# Fitting a nanobody to a helical site on a DUF7344 protein

A surface that mixes nonpolar and charged side chains poses a chemical problem: a binder must cover the former without stranding the latter away from water or a partner. The site examined here, on a DUF7344 domain-containing protein from *Salinigranum halophilum*, presented such a mixture across helices and loops.

Target sequence: MSSTSGSNRTQLPTGEVDLTADELFSVLSDRRRRCVLSALYREDDQLTRESLTAELAHGTQDDPREAAVHLHHLVLPKLEGTTLVSCPNEELVALTSDGSSVATWLDAVT

Starting nanobody (VHH): EVQLVESGGGVVQPGGSLRLSCVASRITYILNNVAWYRQTPGNQRDWLATILSFGLTLYADSVKGRFTVSRDNAKNTVYLQMNSLRPEDTALYYCRDYTNDYWGQGTLVTVSS

Structures and binding outcomes alike were computer predictions, not measurements. Each variant was built from the running best and compared with it. Numbering is sequential along each chain and follows no antibody scheme.

## The binding loops and the target's Phe25 to Arg34 stretch

The first swap was Leu58 to Arg in the binder's CDR2, where leucine rested against target Leu12, Phe25 and Trp105. It greatly weakened predicted binding and was discarded. No reliable bound arrangement emerged, probably because a charged group was poorly suited to these nonpolar neighbours.

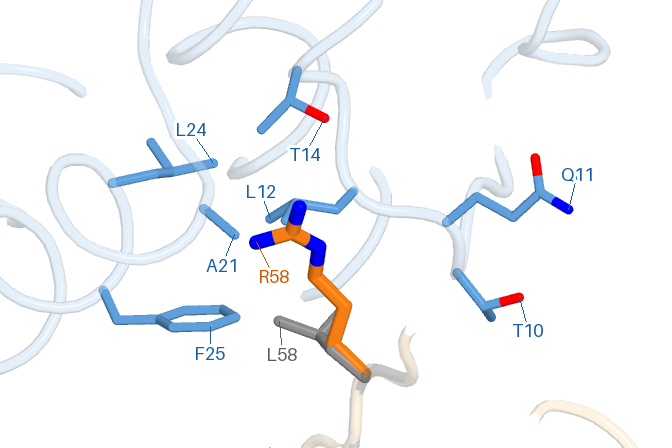
Leu58 to Arg, overlaid on the earlier pose near target Leu12, Ala21 and Phe25, with the old side chain gray, the new one orange and target residues blue. The close-ups each come from a single predicted structure, whose polar contacts are dashed; the description keeps to bonds found in a majority of the models.

Asn32 to Asp altered a CDR1 residue with no persistent target contact. Under this swap, the modelled interface became stronger, and the variant became the running best. The aspartate found no steady partner either, so the contacts did not explain the gain.

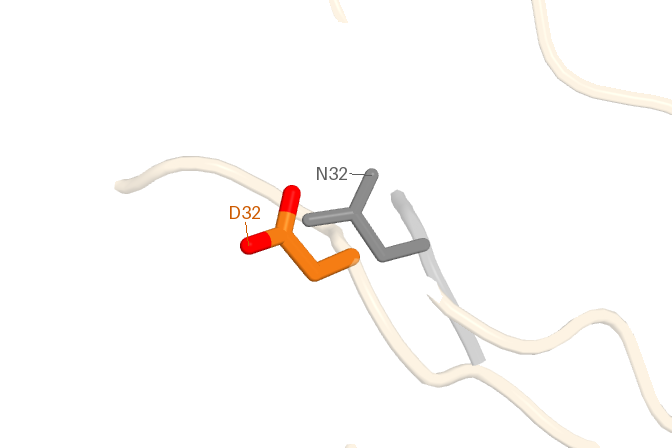
Asn32 to Asp, with no target residue near enough to be drawn.

Ser53 to Tyr enlarged a CDR2 residue that grazed target Ser29 and Arg34. This variant was predicted to bind far more loosely, and serine stayed. The nanobody could not be placed with confidence, suggesting that the ring was hard to accommodate in this version of the binder.

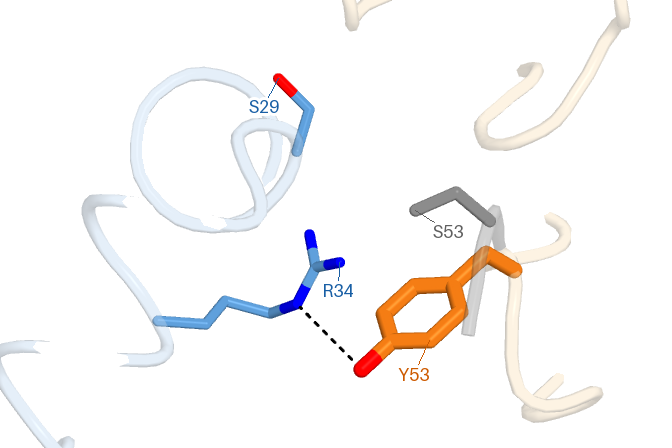
Ser53 to Tyr beside target Ser29 and Arg34.

Thr99 to Gly removed a CDR3 side chain that had no lasting contact with the target. After the swap, computed affinity was much lower, and threonine was retained. The complex was poorly defined; glycine may have made the loop too flexible.

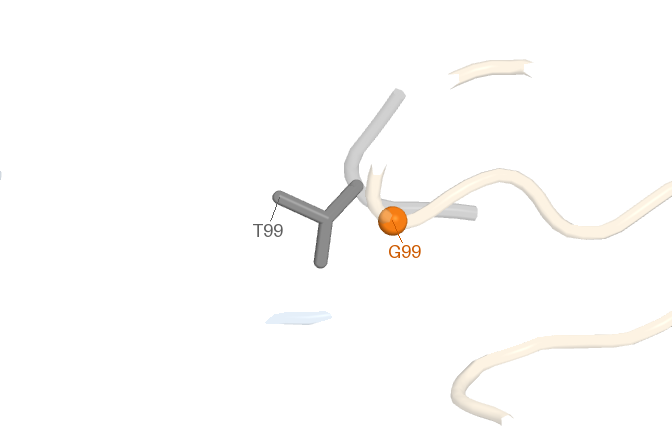
Thr99 to Gly, with no target residue within drawing range.

Leu52 to Phe changed a CDR2 residue lying against target Leu28 and Ser29. Our calculations indicated that it favored complex formation, and it was carried forward. The ring kept target Leu28 and reached Phe25 in place of Ser29, while binder Tyr37 and Trp47 lost their packing against target Asp22 and Ala21, respectively. Contact between the aromatic rings plausibly outweighed those losses.

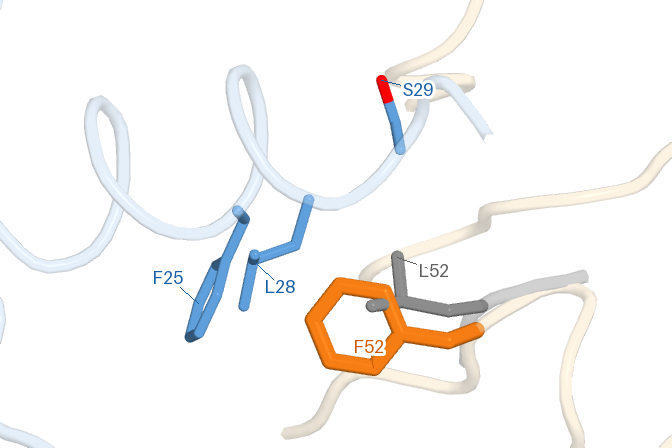
Leu52 to Phe with target Phe25, Leu28 and Ser29.

## The CDR2 face and its flanking loops

The next variant combined Phe52 to Tyr, Phe54 to Leu and Thr57 to Val. Binder Phe52 had touched target Phe25 and Leu28, binder Phe54 had met target Arg34, Leu106 and Thr110, and Thr57 had no regular partner. The predicted consequence was much worse binding, and the set was dropped. No dependable pose was found. Burying a hydroxyl or losing a ring could have been responsible, but neither was tested alone.

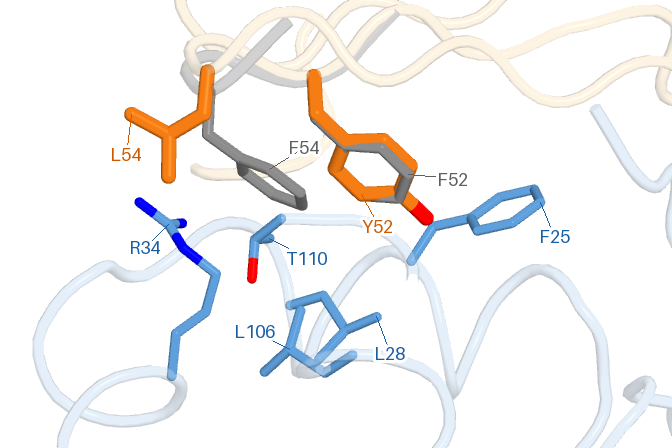
Phe52 to Tyr and Phe54 to Leu, overlaid on the earlier pose near target Phe25, Leu28, Arg34 and Leu106.

Thr99 to Gly was then tried on the binder carrying Phe52, where the threonine brushed target Ser29. It again sharply weakened predicted binding and was rejected. Glycine made no steady contact, although binder Trp47 regained target Ala21 and binder Asp61 hydrogen-bonded to target Ser2. So large a penalty for so light a contact suggested a role in holding the loop's shape.

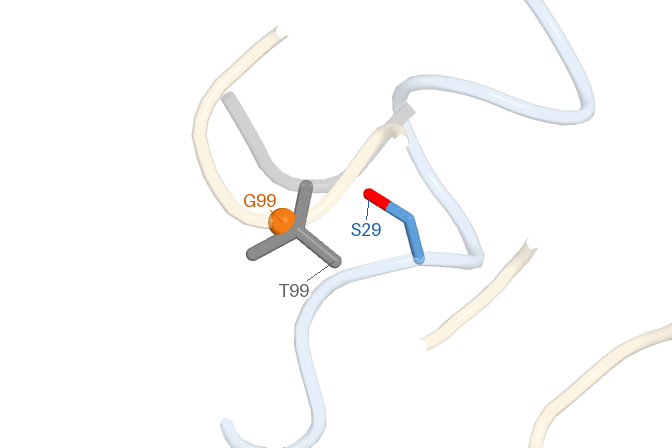
Thr99 to Gly beside target Ser29.

Phe54 to Ala, Leu58 to Tyr and Tyr59 to Trp came together. Binder Phe54 had covered target Arg34, Leu106 and Thr110, and binder Leu58 target Met1, Phe25 and Trp105; Tyr59 had no stable contact. Under these swaps, the computed interface became far weaker, and none was kept. The binding geometry was unresolved. Alanine may have left a gap, although the enlarged side chains could also have contributed.

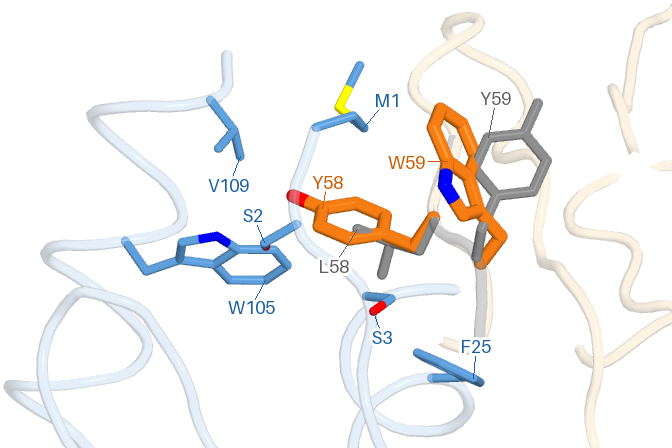
Leu58 to Tyr and Tyr59 to Trp, overlaid on the earlier pose near target Met1, Phe25 and Trp105.

## Around target Ser29 and Arg34

Asn33 to Thr replaced a CDR1 residue that leaned on target Ser29 and hydrogen-bonded to its backbone. The variant was expected to bind much like the running best and was not adopted. Threonine preserved the packing without the hydrogen bond, implying that this bond added little.

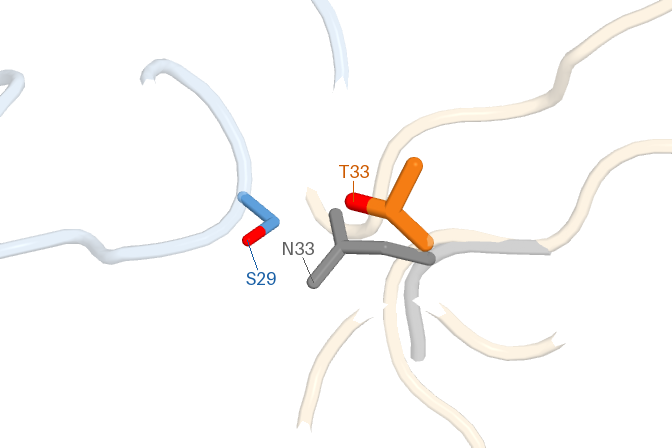
Asn33 to Thr next to target Ser29.

Asn33 to Tyr was combined with Leu56 to Lys and Tyr98 to Thr. The original binder residues had engaged, respectively, target Ser29, target Trp105 and Val109, and target Phe25 and Asp22, the last through a hydrogen bond. After these swaps, predicted affinity was far lower, and the running best stood. No convincing complex formed in the model. Crowding, a charge beside nonpolar residues and a lost aromatic contact were all possible causes.

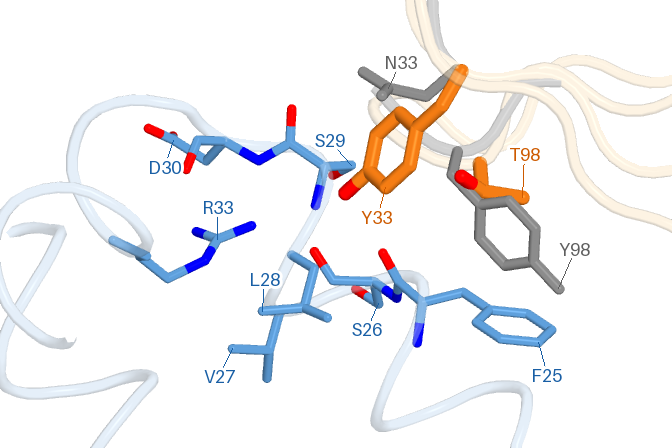
Tyr98 to Thr and Asn33 to Tyr, overlaid on the earlier pose near target Phe25, Ser26 and Ser29.

Another variant joined Asn33 to Thr, Ser53 to Tyr and Leu58 to Phe. Binder Asn33 had bonded to target Ser29, Ser53 had skimmed target Arg34, and Leu58 had met target Met1, Phe25 and Trp105. Our calculations indicated that the combination strongly favored complex formation, and it became the running best.

The nanobody shifted on the target. Its Phe58 lay against target Gln11, Leu12 and Phe25, while its Thr33 touched target Phe25 and hydrogen-bonded to Ser29 through both backbone and side chain. Binder Asp32 gained packing against target Ser29 and a salt bridge to Arg34, and binder Phe52 reached target Leu12, though binder Tyr37 lost its hydrogen bond to target Asp22. The new Tyr53 still only skimmed target Arg34. Because Thr33 alone had been neutral and Tyr53 harmful in an earlier background, the gain probably arose from Phe58 or from the swaps acting together.

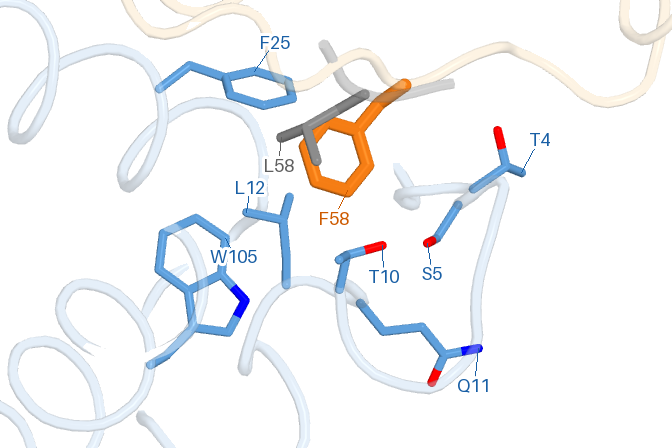
Leu58 to Phe among target Gln11, Leu12, Phe25 and Trp105.

Asp32 to Asn, Phe54 to Tyr and Tyr59 to Gln followed. Binder Asp32 had touched target Ser29 and paired with Arg34, binder Phe54 had covered target Arg34, Leu106, Val109 and Thr110, and binder Tyr59 had brushed target Thr4. The computed consequence was a steep fall in binding, and the swaps were abandoned. With no trustworthy pose, the loss of the charge could not be separated from the added hydroxyl or the change at position 59.

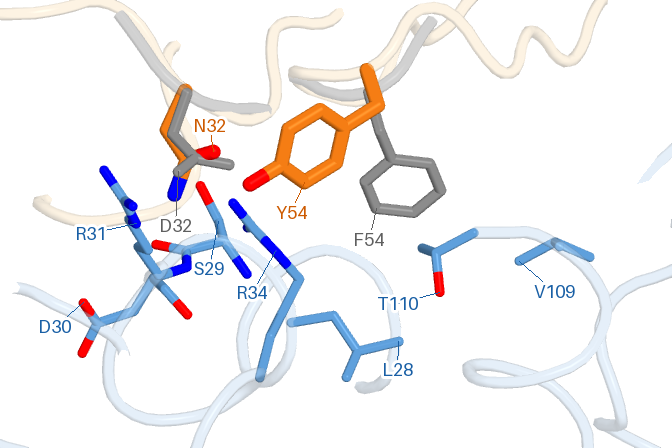
Phe54 to Tyr and Asp32 to Asn, overlaid on the earlier pose near target Ser29, Arg34, Val109 and Thr110.

## CDR3 and the target's N-terminal segment

Thr99 to Asn changed a binder residue that now hydrogen-bonded to both the backbone and side chain of target Ser29. It had essentially no effect on predicted binding and was not retained. Asparagine kept a bond from its own backbone and packed against target Ser29 and Asp30. Binder Thr33 lost its bonds to target Ser29, and binder Tyr98 its packing against target Asp22, losses that the new packing perhaps offset.

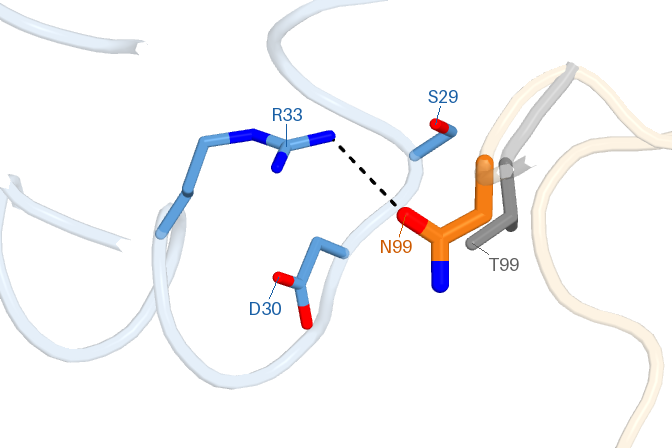
Thr99 to Asn with target Ser29, Asp30 and Arg33.

Thr33 to Ser, Phe58 to Leu and Tyr98 to Gln each shrank a side chain touching target Phe25. The old residues had also met, respectively, target Ser29, target Gln11 and Leu12, and target Asp22 and Ser26. Under these swaps, the predicted interface became much weaker, and the variant was set aside. No well-defined pose remained, plausibly because too much of the cover around target Phe25 had gone.

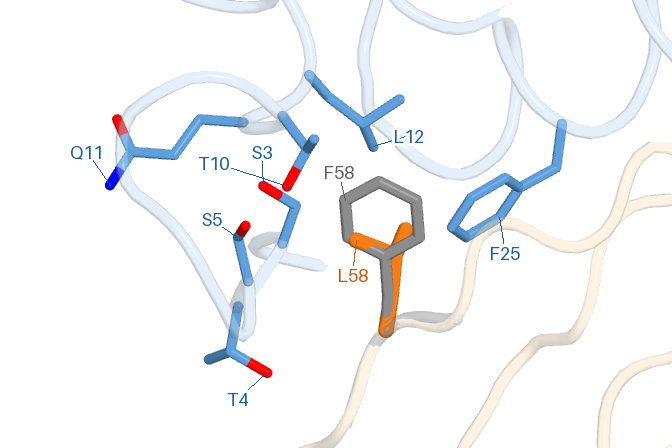
Phe58 to Leu, overlaid on the earlier pose near target Gln11, Leu12 and Phe25.

Phe58 to Tyr added a hydroxyl to the ring facing target Gln11, Leu12 and Phe25. The variant was predicted to bind about as tightly as the running best, which stayed unchanged. Tyrosine kept target Leu12 and Phe25, reached Thr4 and Gly6, and hydrogen-bonded to the Thr10 backbone, while binder Thr33 lost its side-chain bond to target Ser29. The hydroxyl was probably tolerated because it found a partner.

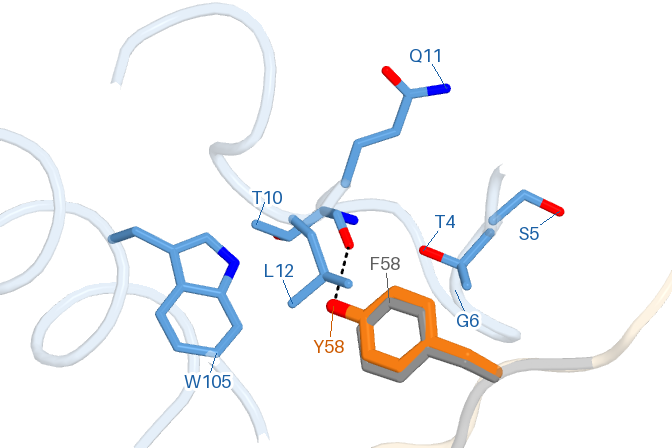
Phe58 to Tyr near target Thr4, Gly6, Thr10 and Leu12.

Tyr98 to Trp replaced a CDR3 ring that lay against target Asp22, Phe25 and Ser26 and hydrogen-bonded to Asp22. After the swap, modelled affinity was lower, and tyrosine was kept. Tryptophan preserved the packing and bonded through its backbone to target Ser29, but no longer to Asp22. Binder Arg96 also lost its salt bridge to that aspartate, and binder Thr33 its bonds to target Ser29. The larger ring apparently disturbed the polar network.

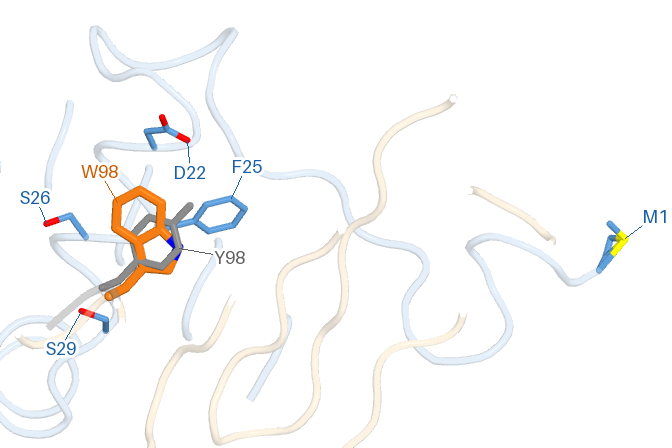
Tyr98 to Trp with target Asp22, Phe25, Ser26 and Ser29.

## The interface as a whole

The best design carried Asn32 to Asp, Asn33 to Thr, Leu52 to Phe, Ser53 to Tyr and Leu58 to Phe. It was predicted to bind far better than the starting nanobody, with a confidently modelled interface.

Final sequence: EVQLVESGGGVVQPGGSLRLSCVASRITYILDTVAWYRQTPGNQRDWLATIFYFGLTFYADSVKGRFTVSRDNAKNTVYLQMNSLRPEDTALYYCRDYTNDYWGQGTLVTVSS

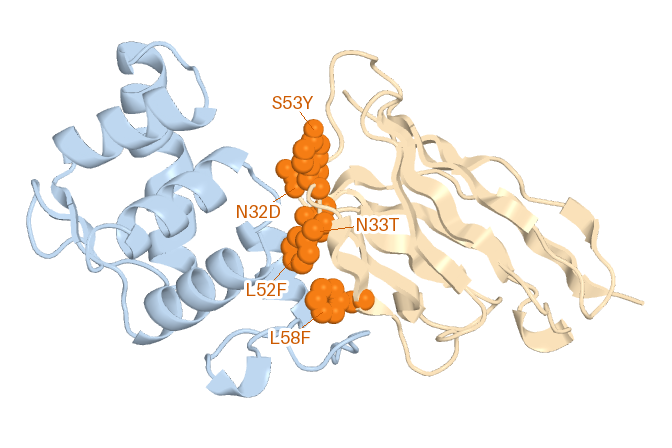
The final complex, with the target pale blue, the binder pale orange and the side chains that differ from the start as orange spheres.

The predictions favored a nonpolar, largely aromatic binder face: Phe52 and either Phe or Tyr at 58 over target Leu12 and Phe25, supported by binder Trp47 and Thr50. Binder Phe54 and Leu56 covered the target's Trp105 to Thr110 stretch, though neither was varied alone. Polar partners bordered this face, with binder Arg96 and Tyr98 at target Asp22, binder Asp32 at target Arg34, and small polar residues (Thr33, and Thr or Asn at 99) at target Ser29.

On the binder, the predictions disfavored arginine at 58, glycine at 99 and tryptophan at 98, along with the combinations that altered Phe54 or removed the ring at 98. Tyrosine at 53 was accepted only alongside Thr33 and Phe58, so the predictions gave no reason to introduce it by itself.